The target is an alpha-D-phosphohexomutase C-terminal domain-containing protein, possibly just one domain of it.

Target sequence: MSAVIAPIDTRCRSGEINSRVAGIPSKLSQMEERYNDAQIDHLDGLTISYPDWWMNVRPSNTEPLLRLNVEGDTLALMEQHRDEALALIRS

Starting nanobody, numbered sequentially along the chain: QVQLQESGGGLVQAGGSLRLSCAASGNISSIIALGWYRQAPGKERELVASITSSGFTIYADSVKGRFTISRDNAKNTVYLQMNSLKPEDTAVYYCAAEDLYADGPGPNPADYVDYWGQGTQVTVSS

Folding the sequences together gives this model.
Amino acid sequence: MSAVIAPIDTRCRSGEINSRVAGIPSKLSQMEERYNDAQIDHLDGLTISYPDWWMNVRPSNTEPLLRLNVEGDTLALMEQHRDEALALIRS
Amino acid sequence: QVQLQESGGGLVQAGGSLRLSCAASGNISSIIALGWYRQAPGKERELVASITSSGFTIYADSVKGRFTISRDNAKNTVYLQMNSLKPEDTAVYYCAAEDLYADGPGPNPADYVDYWGQGTQVTVSS
């Protein structure tokens, strides 16, 4: 049986980081304003995409909480944008 | 553990300037932001400014354009340059360190701070 070689995933992922917020709609609006030069879609919460990194911010339906996931082409890029996003979310 | 040591507070006349410093030591590998909070008598601690290791900054609206936060990663030291000071800026200023994995109750920014300095008094006279 020939082995199927799966694509090697070299992207760096933050994992899911949860933060409680005072108001989900206002915080999501603040995120969209900060990242207004990105490709933005709302297929699954708020997704903000650039060529070399992206993030998803997904609200909880039952708690005042935002779930952040960040992915970048390098560890440094992922960590930079994860920390920026968290600073904005938690501010 | 992380230790935070502030310096630079004092008494200044309105319109004047002060520069605060905070040296961070210990295991800072999971610290995502260093910053400054302040607390006036009878009020809650409020975020003044924060800065990530990559240099991304957040400022309170009340200090934008007057205060500048900066960071020296080699020394693990954060600075707050406070210009055009007003009597309403009078408070105890606290250095703060936010951990990536802080499991704070939220939603206030202070709820994500794991480490506080002892505070430095800033008094702005009219």

The structures and binding effects described here all come from computation, not measurement.

## Step 1: positions 56 and 105

The nanobody swaps F to H at position 56 and P to Q at position 105, and is expected to be a weaker binder. F56, in CDR2, lies against the target's helical residues E84 and A87, while the smaller, more polar histidine keeps only E84. Position 105, in CDR3, just grazes target R20 either way, so the histidine is the likelier cause.

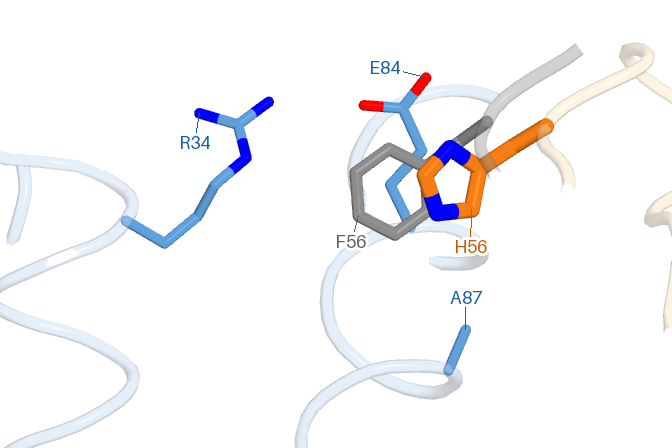
F to H at position 56 near target R34, E84 and A87, with the old side chain gray, the new one orange and the target's residues blue. The close-ups each come from a single predicted structure, whose polar contacts are dashed; some don't hold up in repeat predictions, and the text doesn't count them.

## Step 2: position 107

Swapping P to V at position 107, in CDR3, gives what is expected to be a stronger binder. Valine keeps proline's contacts with target loop residues V21 and A22 and adds R20. Removing the proline ring may let the backbone settle more comfortably there. This becomes the running best.

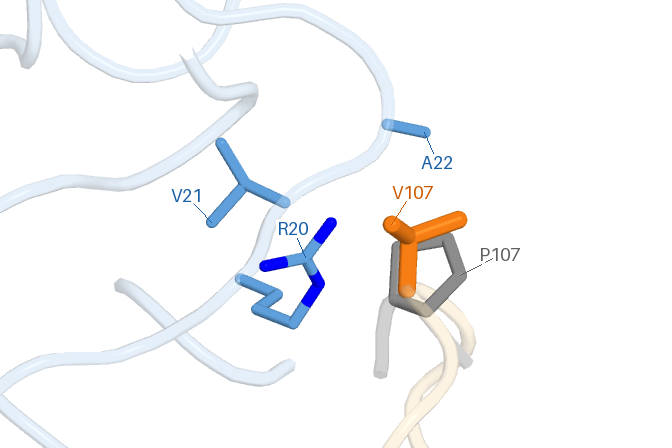
P to V at position 107, with target R20, V21 and A22.

## Step 3: positions 109 and 112

With P to L at position 109 and Y to L at position 112, both in CDR3, a much weaker binder is expected. In the running best, P109 touches target S91, while Y112 rests against target S19 and R90 and hydrogen-bonds to the backbone of R20. Leucine cannot make that side-chain bond, but the variant has no reliable placement on the target, so the cause is uncertain.

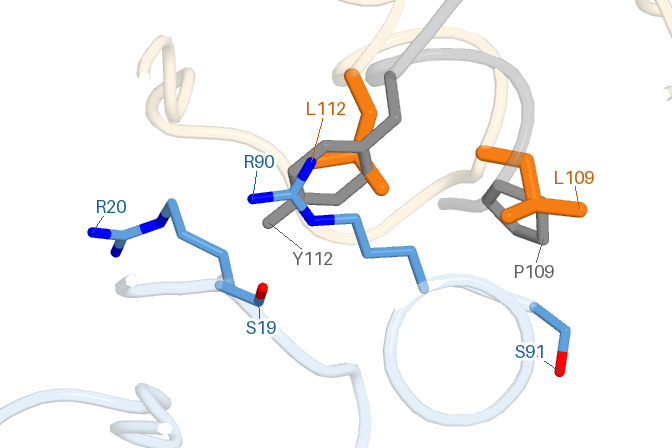
Y to L at position 112 and P to L at position 109, with target S19, R20, R90 and S91.

## Step 4: positions 56 and 112

Next come F to D at position 56 and Y to Q at position 112. The result is expected to be a far weaker binder, and its position on the target is unresolved. Both swaps remove aromatic rings from the interface, and aspartate could also be repelled by target E84.

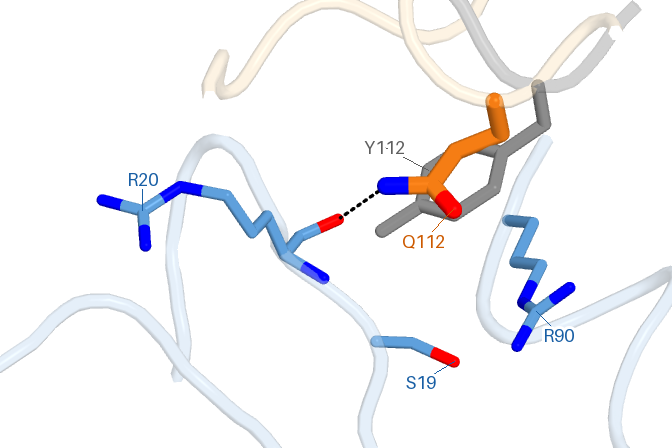
Y to Q at position 112, with target S19, R20 and R90.

## Step 5: position 56

A single swap, F to T at position 56, is expected to make a much weaker binder. The short threonine loses target A87 and only brushes E84. Over in CDR3, G106 gains a backbone hydrogen bond to target A22, but V107 loses R20, V21 and A22. The phenylalanine ring may therefore help seat the whole nanobody.

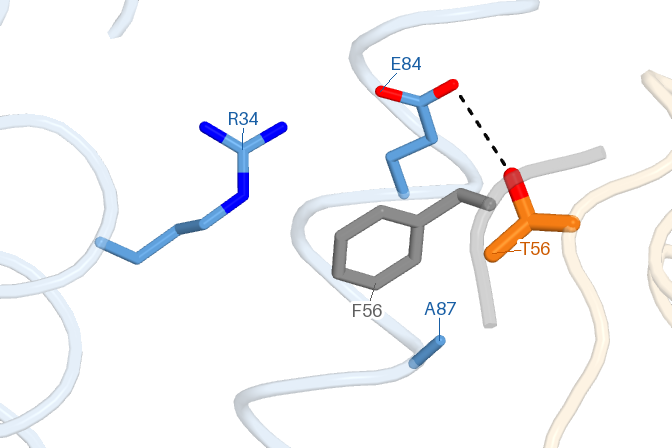
F to T at position 56, with target R34, E84 and A87.

## Step 6: positions 56 and 102

This step pairs F to R at position 56 with A to G at position 102, and the variant is expected to be a far weaker binder. No dependable complex emerges. Arginine might suit target E84 in charge, but it lacks the phenyl ring that covers E84 and A87. A102 only skims target R90, though glycine could loosen CDR3.

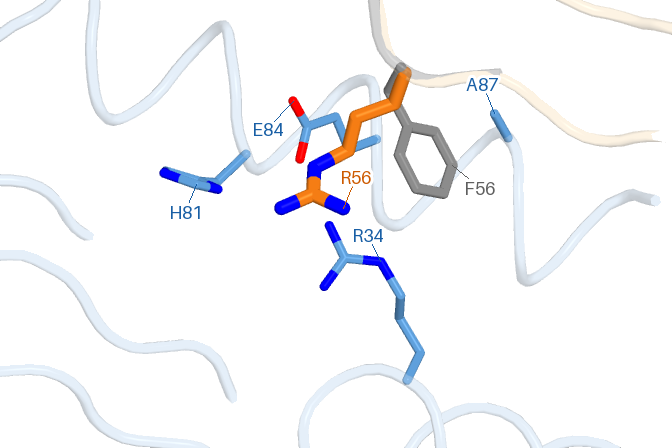
F to R at position 56, laid onto the earlier design's pose, with target R34, H81, E84 and A87.

## Step 7: positions 98 and 109

A much weaker binder is expected from E to W at position 98 together with P to S at position 109. E98, in CDR3, forms a salt bridge with target R90, whereas tryptophan finds no lasting partner. Serine still touches target S91 but lacks proline's rigidity. In CDR2, T52 loses target D83 and F56 loses A87. Neither swap can be singled out.

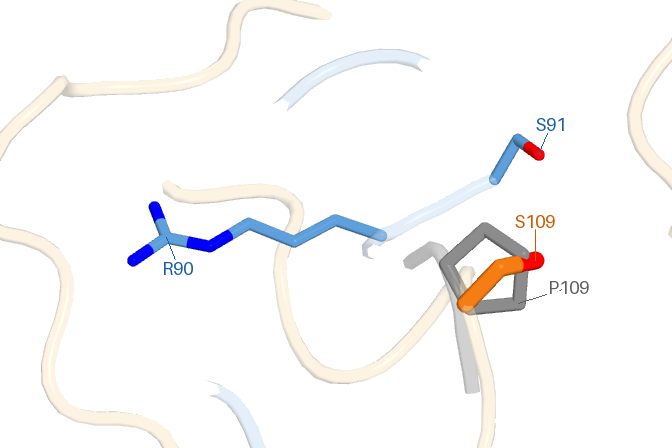
P to S at position 109, with target R90 and S91.

## Step 8: positions 52 and 109

Swapping T to I at position 52 and P to I at position 109 is expected to yield a far weaker binder. I52 adds target E84 to threonine's contact with D83, placing a greasy side chain against acidic ones. I109 keeps target S91, yet nearby V107 lets go of R20, V21 and A22, hinting that P109 helps shape the loop.

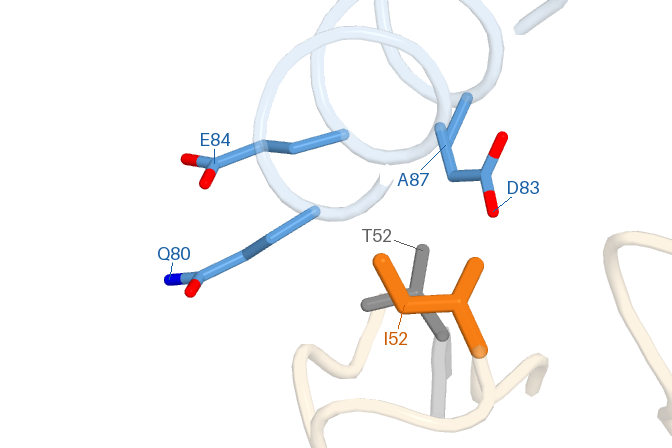
T to I at position 52, with target Q80, D83, E84 and A87.

## Step 9: positions 58 and 98

The design with I to V at position 58 and E to Y at position 98 is expected to be a stronger binder. In CDR2, the shorter V58 trades target A87 for L88 and keeps S91. Y98 gives up the salt bridge to target R90 and makes no consistent contact.

Elsewhere, T52 moves from target D83 to E84, F56 leaves A87, the T57 backbone hydrogen-bonds to R34, and V107 reaches P64. This resettling may outweigh the lost salt bridge, though either swap could drive it. Both join the running best.

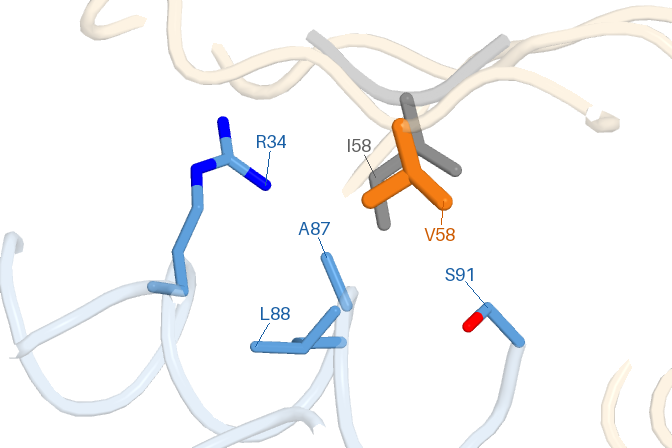
I to V at position 58, with target R34, A87, L88 and S91.

## Step 10: position 107

After V to F at position 107, the nanobody is expected to be about as strong a binder as the running best. The larger ring meets the same target residues, R20, V21, A22 and P64, so extra bulk seems to add nothing. Valine stays.

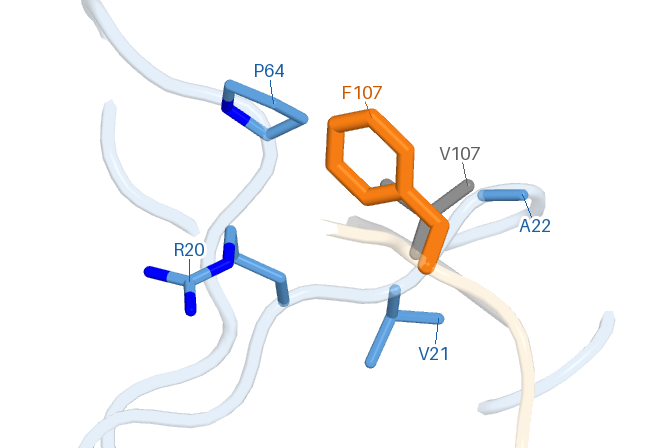
V to F at position 107, with target R20, V21, A22 and P64.

## Step 11: positions 28 and 104

Here the swaps are I to L at position 28, in CDR1, and G to P at position 104, in CDR3. A stronger binder is expected. The contacts do not explain it: position 28 has no persistent target contact, and position 104 only grazes target R20, before and after. Proline may stiffen CDR3 in a useful shape. Both swaps enter the running best.

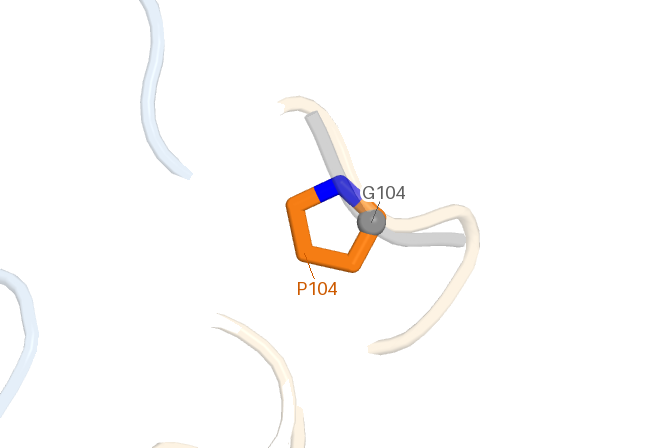
G to P at position 104, with no target residue close enough to be drawn.

## Step 12: positions 32 and 112

Combining I to P at position 32 with Y to R at position 112 is expected to produce a much weaker binder. I32, in CDR1, leans on target D83 and L86, and proline keeps only D83. R112 retains the hydrogen bond to the target's R20 backbone but loses S19 and brings positive charge close to R90. New contacts, V58 with target A87, L100 with D83 and a hydrogen bond from Y101 to R82, apparently cannot compensate.

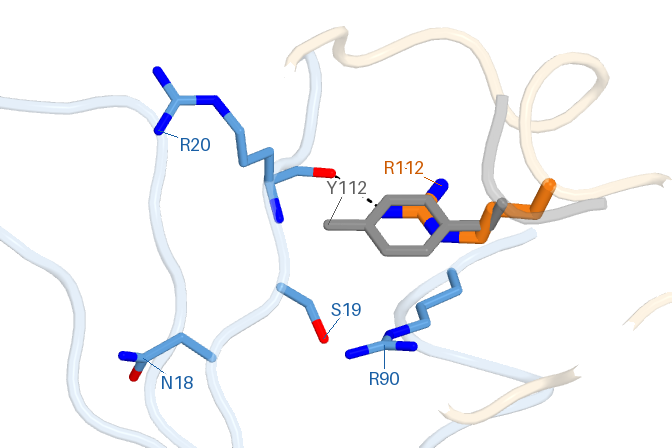
Y to R at position 112, with target N18, S19, R20 and R90.

## Step 13: positions 32 and 112

With I to M at position 32 and Y to K at position 112, the expectation is a far weaker binder. Methionine keeps target D83 and L86 and adds A87. Lysine preserves the R20 hydrogen bond and the R90 contact but misses S19. A102 and V107 gain backbone hydrogen bonds to target R90 and A22 respectively, while F56 loses L88. Tyrosine's flat ring may matter beyond its hydrogen bond.

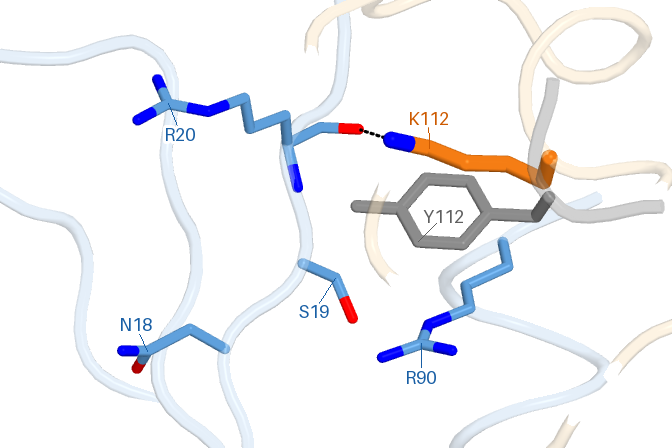
Y to K at position 112, with target N18, S19, R20 and R90.

## Step 14: positions 107 and 112

The variant carrying V to I at position 107 and Y to L at position 112 is expected to be a much weaker binder. I107 holds target A22 and P64 but drops R20 and V21. L112 keeps only R90, losing S19 and the hydrogen bond, and F56 slips off target L88. Since position 107 accepts phenylalanine, the missing tyrosine is the likelier cause.

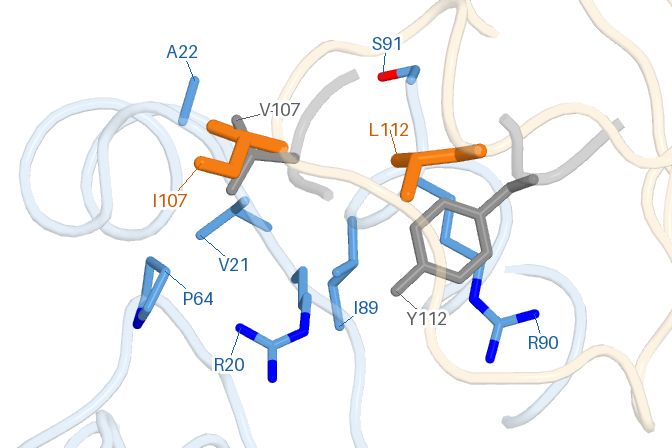
V to I at position 107 and Y to L at position 112, with target R20, V21, A22, P64, I89, R90 and S91.

## Step 15: position 107

Swapping V to D at position 107 leaves the expected binding strength essentially unchanged. Aspartate keeps target R20, V21 and A22 and loses P64. This site evidently does not require a hydrophobic side chain, which fits the idea that leaving proline is what helps. The running best keeps valine.

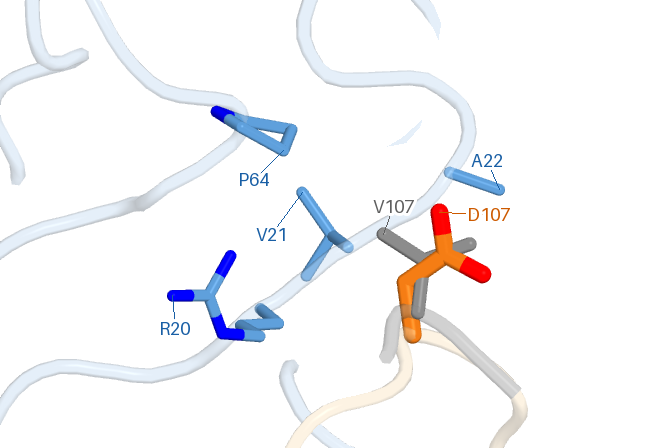
V to D at position 107, with target R20, V21, A22 and P64.

## Step 16: positions 56 and 104

From F to L at position 56 and P to T at position 104, a far weaker binder is expected. F56 by now nestles among target R34, Y35, E84 and L88, and leucine reaches only E84. Hydrophobicity alone seems insufficient without the broad ring. T104 skims target R20 as proline does, though lost stiffness could contribute.

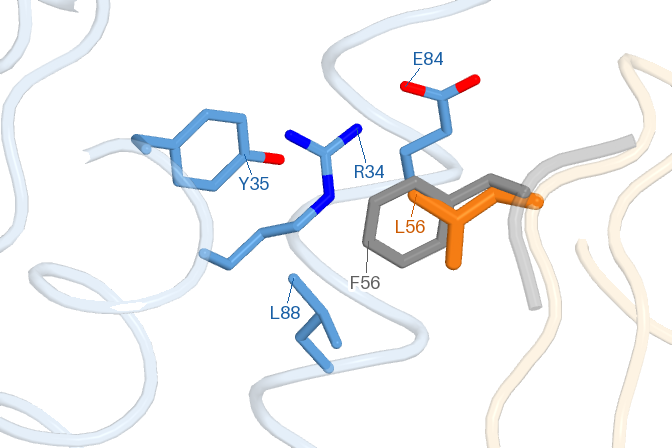
F to L at position 56, with target R34, Y35, E84 and L88.

## Step 17: position 105

The swap of P to I at position 105 is expected to give neither a stronger nor a weaker binder. Both residues hydrogen-bond to target R20 through their backbone, which may explain why the side chain matters little. Proline stays.

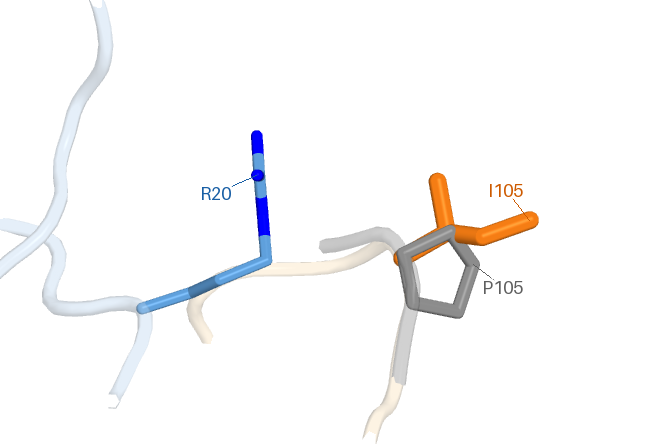
P to I at position 105, with target R20.

## What this target wants

The best design is the one from step 11, which is expected to be a far stronger binder than the start and has a confidently modelled interface. It carries L28, V58, Y98, P104 and V107.

Final sequence: QVQLQESGGGLVQAGGSLRLSCAASGNLSSIIALGWYRQAPGKERELVASITSSGFTVYADSVKGRFTISRDNAKNTVYLQMNSLKPEDTAVYYCAAYDLYADPPGVNPADYVDYWGQGTQVTVSS

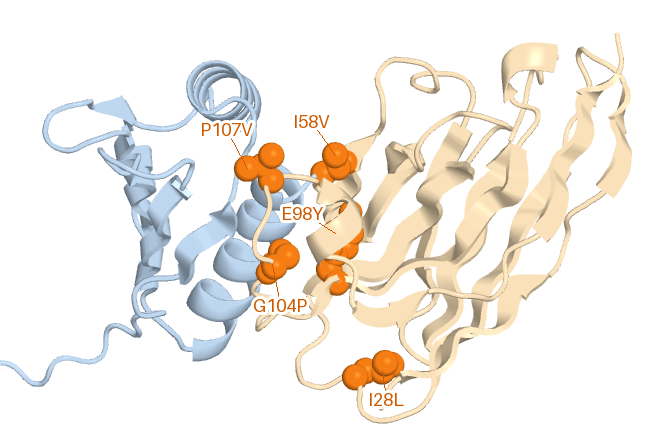
The whole final complex, with the target pale blue, the nanobody pale orange and the side chains that differ from the start as orange spheres.

The predictions favor two aromatic anchors on the nanobody. F56 covers the target's helical patch of R34, Y35, E84 and L88. Y112 lies against target S19 and R90 and hydrogen-bonds to the R20 backbone. Every variant replacing either is expected to be a weaker binder, although only the threonine swap at 56 is tested alone.

Around these anchors, the predictions favor hydrophobic I32 against target L86, compact V58 against L88, small polar T52 beside E84, and prolines at 104 and 109, with all of this evidence coming from paired swaps. S54 hydrogen-bonds to target E84, and the CDR3 backbone at 99, 100 and 105 bonds to target R90 and R20. Position 107 does about equally well with valine, phenylalanine or aspartate, 105 accepts isoleucine, and the salt bridge from 98 appears dispensable.

The predictions argue against proline at 107, positive charge beside target R90, and giving up either aromatic anchor, even when new contacts appear elsewhere.